The target is the alkyl hydroperoxide reductase AhpD from Bacteroidota.

Target sequence: MTTLSAPNQLLEDASSRYLRDMRVNLNSIFELENINKKEAALLGVAIAANGRNERTLSYFTEAAREHGATTEEIGDAVACASLLSANNVLYRFRHFTEKDTYEQLPARIKMNIMMNPVLGKEFFELVSLAVSAVNGCERCVKAHEASLLQLGTREERIFESIRVAAIVESVNKVF

Starting minibinder: MSELARETFERAVKYLYEEQGLEFSDKQYEDLLDNYASIDIPEDEELFDNTVFFVKMFYIMFVQ

In silico complex, binder last:
């Protein structure tokens, strides 16, 4: 049950019509066909971390633990958001400037977590795609979607991960 | 970096070039190798697959 905020009348009532869609949508991400409850919570952790929203992060961290995520899996989701945020800046810059020089210069950003991600290869990349979508990195989204399809990931699973990201981001924006 | 890790890295880069056409400039290759060498690499049965994934992700994130 969502704690009601005392000073803001729009947010004082959990049954408020202004928050009903958000609450319904938030509950719906735990009832997906192609994303299990643990995965939905871990996607929520990553998107909350990406948005620097401590309330949302706390909520999804607890949800992840309730659905069996380890401390290491939660840490991996946070690290993924951090690493992809760096990559999203780099690629958006290269995309906007369209200069071969920047395309060829080395990034010199460490990505040790990619060697053997605790989340597993497919799900780590799915989280990477979701973070990149929230951050508006077109090149990152295209590259990760193509890579996931090569791994055999179903389009329905990709789209459901994006639905989770969209819903969590909507919560990030108002909480 | 161990001899096994170095040989595995070279095999992974060649594999991805042959299977997917992934290429690196000289400076990007140096960055990739330096990045890989900085890892405390588990040399288990999954070393090749993990290395292929790492090189592929480096390409996607920093080269492509």

All structures and outcomes here come from a prediction model, and real binding may differ.

## Variant 1

What does I39R do in a loop of the starting binder?

Result: Predicted binding is weaker. Ile39 rests against the target's Asn112 and Met115, whereas arginine keeps only Asn112, and a few contacts elsewhere disappear. A charged side chain probably suits the nonpolar Met115 poorly. The starting sequence remains the working design.

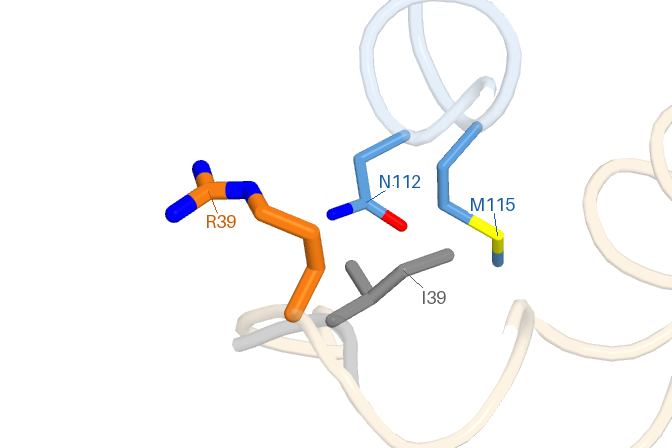
I39R beside the target's Asn112 and Met115, with the old side chain gray, the new one orange and target residues blue. Only one of the repeated predictions is pictured each time, with dashes for its possible hydrogen bonds; the description keeps to bonds found in a majority of the models.

## Variant 2

How does F62W, near the end of the binder's third helix, fare?

Result: The substitution is computed to be favorable and is kept. Tryptophan retains phenylalanine's contacts with the target's Leu90, Ala107, Ile109 and Met111, along with the backbone hydrogen bonds to Tyr91 and Arg94. It also reaches Leu83, Ala86 and Asn87, suggesting that the larger ring fills this mostly nonpolar pocket more completely.

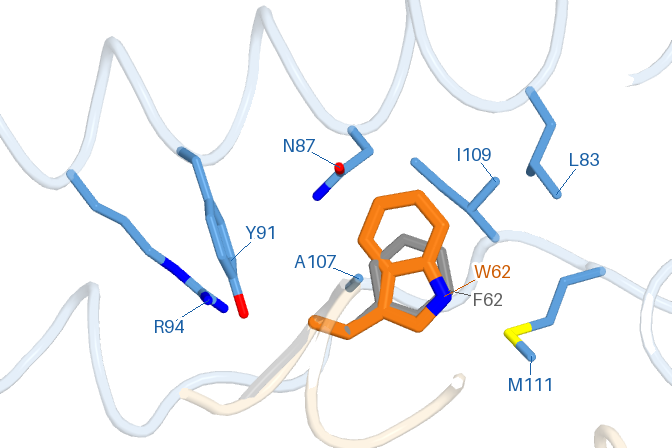
F62W among target residues including Leu83, Asn87, Ile109 and Met111.

## Variant 3

What follows from the loop substitution I41V?

Result: Predicted binding is essentially unchanged. Both side chains only graze the target's Met115, so losing one carbon seems to matter little. The working design keeps Ile41.

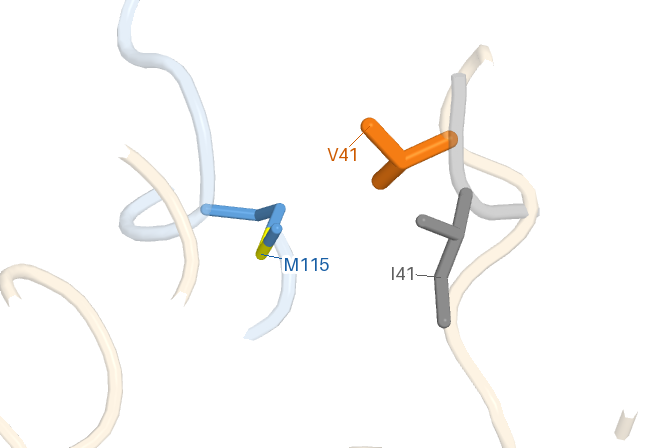
I41V near the target's Met115.

## Variant 4

What is the effect of T51A+W62F in the third helix?

Result: The pair weakens predicted binding and is dropped. Binder position 51 hardly meets the target's Met115 with either side chain, while Phe62 gives up the target's Leu83, Ala86, Asn87 and Leu90. Given variant 2, the smaller ring is the likely cause.

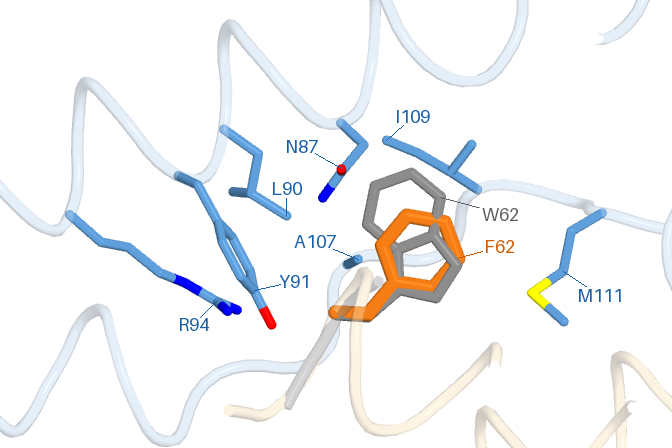
W62F with target residues including Asn87, Leu90, Ile109 and Met111.

## Variant 5

How does K27L+I39A, in the second helix and the following loop, compare?

Result: Predicted binding is stronger, and both substitutions join the working design. Leu27 lies against the target's Pro106 as lysine did, and Ala39, unlike the earlier arginine, still touches both Asn112 and Met115 of the target. These similar contacts do not explain the gain.

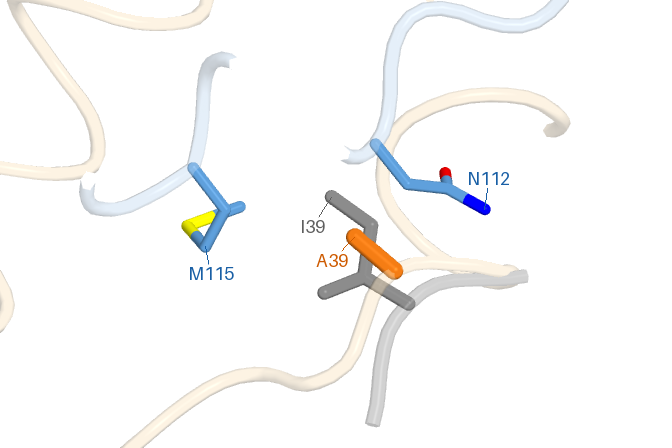
I39A beside the target's Asn112 and Met115.

## Variant 6

What happens with Y17K+L22I+M61L+W62F?

Result: The combination is computed to be about neutral and is not adopted. Binder positions 17 and 22 make no lasting target contact. Leu61 preserves methionine's contacts with the target's Leu83, Leu84, Asn87 and Met114, and its backbone adds a hydrogen bond to Tyr91. Phe62 again reaches less of its pocket, so another substitution may be compensating.

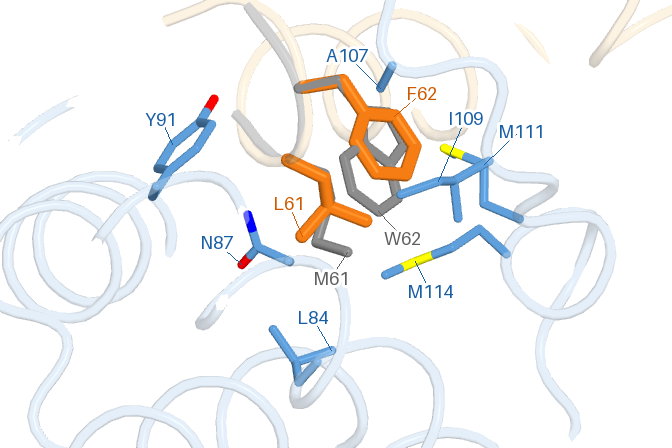
W62F and M61L amid target residues including Leu84, Asn87, Tyr91 and Met114.

## Variant 7

How does the binder respond to A39L+F54I?

Result: Predicted binding is far weaker, and the pair is discarded. In the working design, Ala39 touches the target's Asn112 and Met115, and Phe54 in the third helix covers its Met111, Met114 and Met115. The variant cannot be placed reliably on the target. Losing an aromatic ring from this methionine patch is a plausible cause, though Leu39 could contribute.

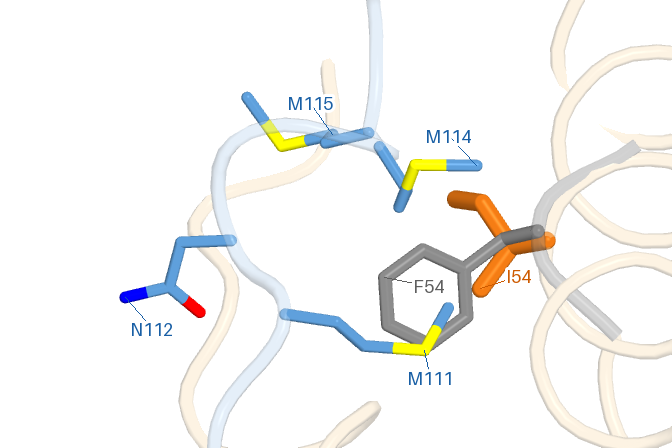
F54I with the target's Met111, Asn112, Met114 and Met115.

## Variant 8

What does Y17K+Q20E do in the first helix?

Result: Predicted binding stays about level. Position 17 still has no steady target contact. Glu20 forms a hydrogen bond with the target's Gln150, which glutamine only brushed, but contacts from the third helix to the target's Tyr91 and His144 are lost, perhaps offsetting it. Neither substitution is kept.

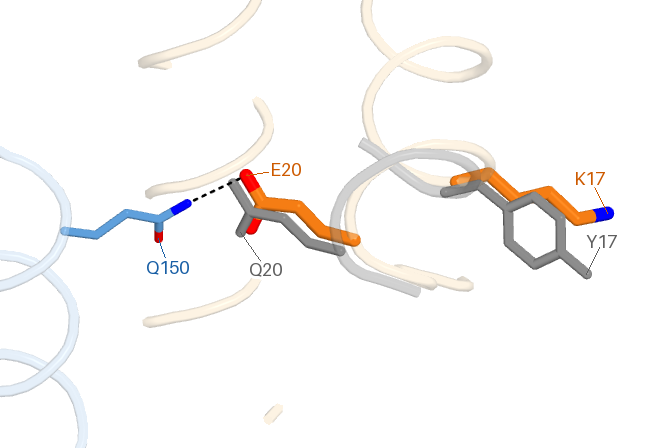
Q20E and Y17K, shown with the target's Gln150.

## Variant 9

What comes of Y36K+Y59P, in the second and third helices?

Result: The pair is computed to be strongly unfavorable and is rejected. Tyr36 normally leans on the target's Met115, and the backbone of Tyr59 hydrogen-bonds to the target's Tyr91. The variant has no dependable bound structure. Proline may distort the helix, and lysine brings charge to a nonpolar patch, but the two effects cannot be separated.

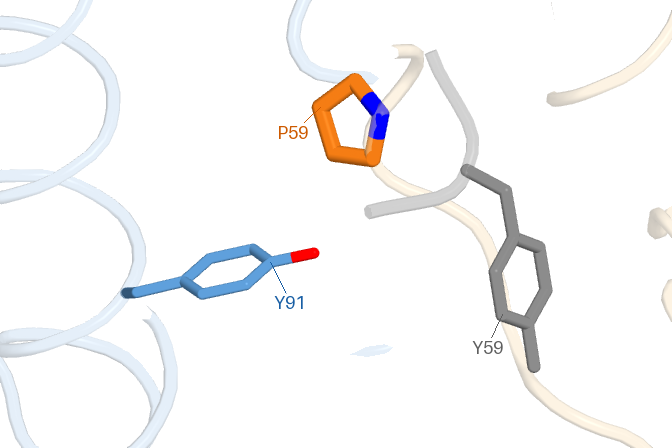
Y59P laid onto the earlier design's pose, with the target's Tyr91.

## Variant 10

Does S25H+F53W alter predicted binding?

Result: There is little change, and the working design stands. In the loop before the second helix, His25 meets the target's Gln104 more fully than serine. Trp53 stays against the target's Lys121, trades Pro117 for Glu125 and hydrogen-bonds to the Met114 backbone. The binder's Gln28 gains contacts too, but its Glu30 loses a salt bridge to the target's Arg108, so gains and losses may cancel.

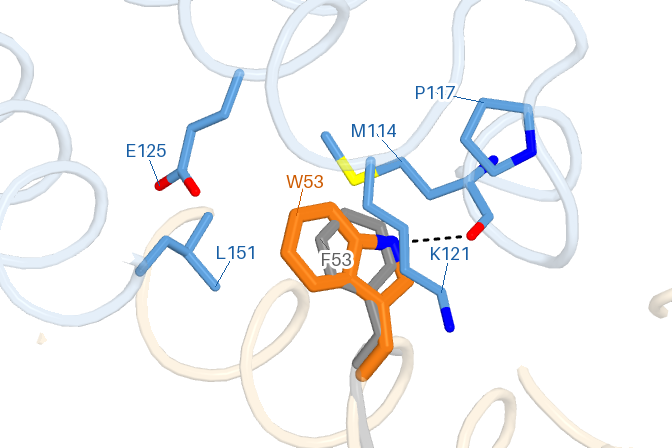
F53W with target residues including Met114, Pro117, Lys121 and Glu125.

## Variant 11

Where does S25L+L27K leave the design?

Result: Predicted binding is much the same, and the pair is set aside. Leu25 settles against the target's Gln104 and Lys27 still touches its Pro106, while the binder's Gln28 loses a hydrogen bond to the target's Glu103 backbone. This hints that Ala39 mattered more than Leu27 in variant 5, although Leu25 could mask a cost.

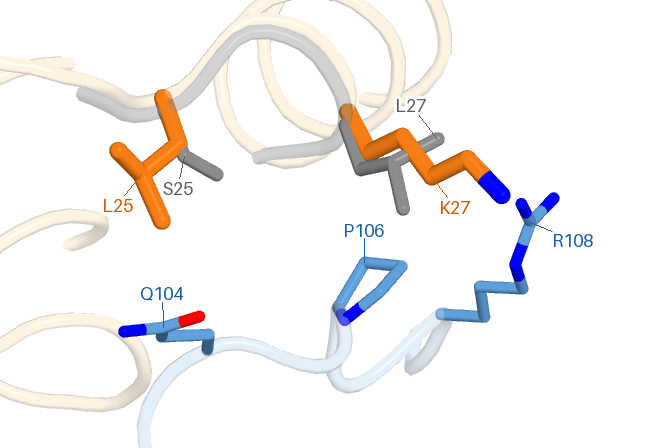
L27K and S25L beside the target's Gln104, Pro106 and Arg108.

## Variant 12

How does D49R+N50L+F54L+M61V, all in the third helix, fare?

Result: Predicted binding is much weaker, so none is retained. With no trustworthy placement, only the old contacts offer clues. Leu50 cannot reproduce asparagine's side-chain hydrogen bond to the target's Lys121, and Arg49 puts a positive charge near that lysine. Leu54 and Val61 may also underfill the target's nonpolar surface around Met114.

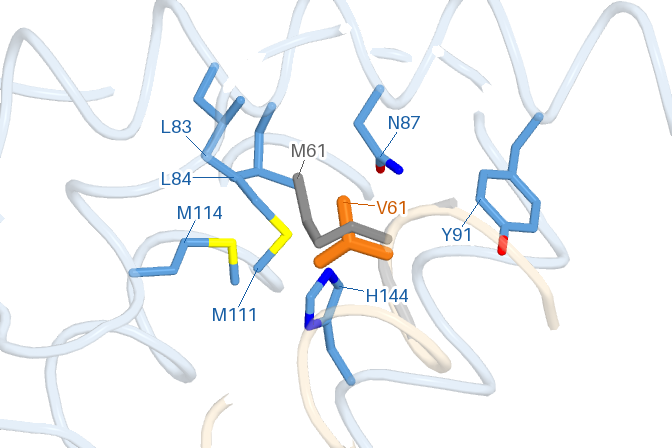
M61V with target residues including Leu83, Leu84, Asn87 and Met114.

## Variant 13

What is the outcome of S25L+F53Y+F54S+M61F?

Result: This set is computed to be highly unfavorable and is dropped. Ser54 hydrogen-bonds to the target's Met115 backbone but leaves Met111 and Met114. The binder's Tyr36 also loses Met115, and Tyr53 lacks the contact with the target's Pro117. Leu25 and Phe61 gain contact with the target's Gln104 and His144, respectively. Uncovering the methionines is a likely cost, consistent with variants 7 and 12, though none isolates position 54.

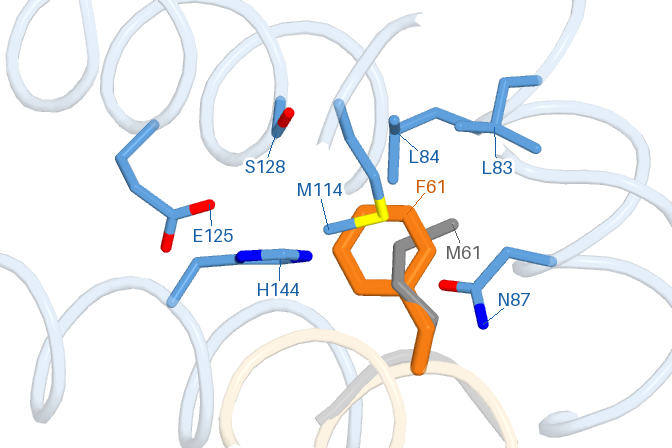
M61F among target residues including Leu83, Asn87, Met114 and His144.

## Variant 14

What does K56N+I60L+M61W+Q64V do at the binder's C-terminal end?

Result: Predicted binding weakens sharply, and the working design is unchanged. Asn56 loses lysine's hydrogen bond to the target's Gln150, and Leu60 keeps the target's Ala143 but loses His144. Val64 preserves the backbone bond to the target's Tyr91. Trp61 additionally reaches the target's Phe124 and His144, but it may be too bulky, or the other losses may outweigh it.

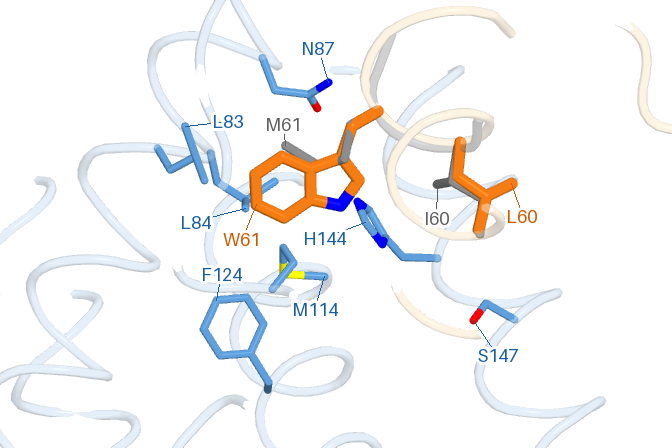
M61W and I60L with target residues including Leu84, Met114, Phe124 and His144.

## Variant 15

How does T8A+L22I+S25N+I41V compare?

Result: Predicted binding is stronger, and all four enter the working design. Where serine only skimmed the target's Gln104, Asn25 hydrogen-bonds to both its side chain and its backbone. Binder positions 8 and 22 make no steady target contact. Val41 stays on the target's Met115, now joined by the binder's Pro42, while the bond to the target's Glu103 is lost. The Asn25 amide plausibly explains the gain, but it is not tested alone.

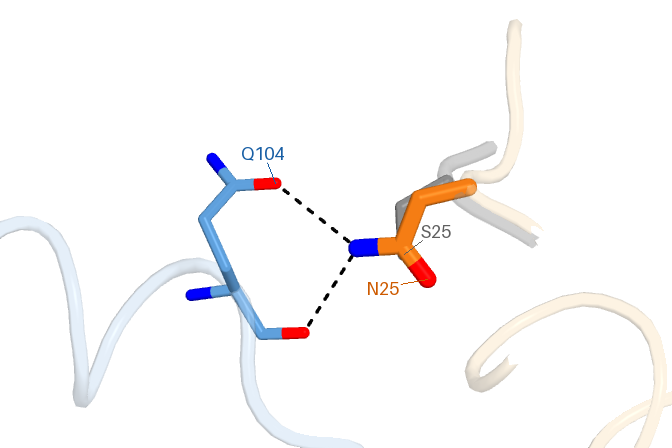
S25N beside the target's Gln104.

## Variant 16

What happens with N25T+L27V+N35Q+W62Y?

Result: The combination is computed to be very unfavorable and is not kept. Thr25 loses the bonds to the target's Gln104, while Val27 and Gln35 preserve their predecessors' contacts. Tyr62 hydrogen-bonds to the target's Ile109 backbone but no longer reaches Leu83, Ala86 or Asn87. Several backbone bonds to the target's Tyr91 vanish, as does a bond to Asn112, so the damage may be spread across sites.

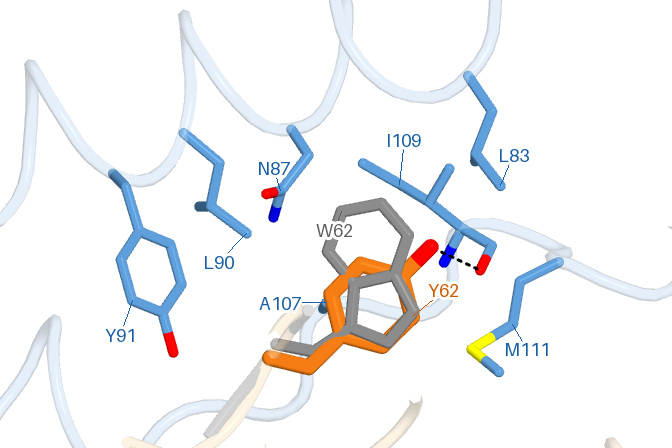
W62Y amid target residues including Leu83, Asn87, Tyr91 and Ile109.

## The final design

The best design is variant 15, which carries T8A+L22I+S25N+K27L+I39A+I41V+F62W and has far stronger predicted binding than the start.

Final sequence: MSELAREAFERAVKYLYEEQGIEFNDLQYEDLLDNYASADVPEDEELFDNTVFFVKMFYIMWVQ

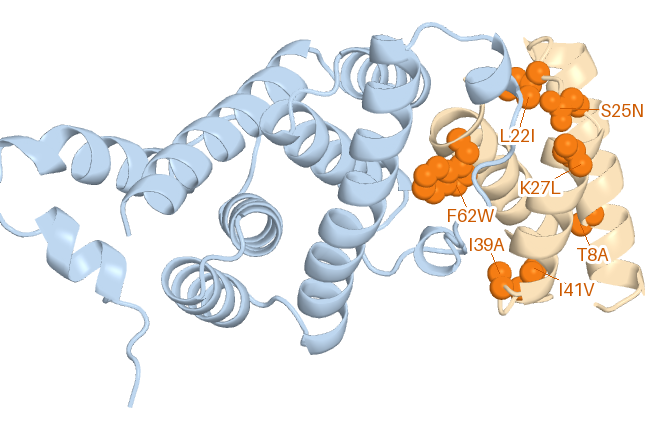
The final complex, with the target pale blue, the binder pale orange and side chains that differ from the start as orange spheres.

The predictions favor a binder anchored by its third helix. The clearest preference is for tryptophan at position 62, spanning the target's pocket from Leu83 to Met111. Phe54 covers the target's Met111, Met114 and Met115, and position 61 appears to suit methionine or leucine. Alanine at 39 is compatible with the edge of that methionine patch.

Around this nonpolar core, the favored design uses polar side chains: Asn25 bonds to the target's Gln104, Asn35 to its Ile109 and Met111 backbone, Asn50 to its Lys121, and Lys56 to its Gln150. The binder's C-terminal backbone engages the target's Tyr91.

The predictions disfavor arginine at 39 and, generally, a smaller ring at 62. On the less direct evidence of combined substitutions, they also argue against replacing Phe54, and against valine or aromatic residues at 61, lysine at 36 and proline at 59.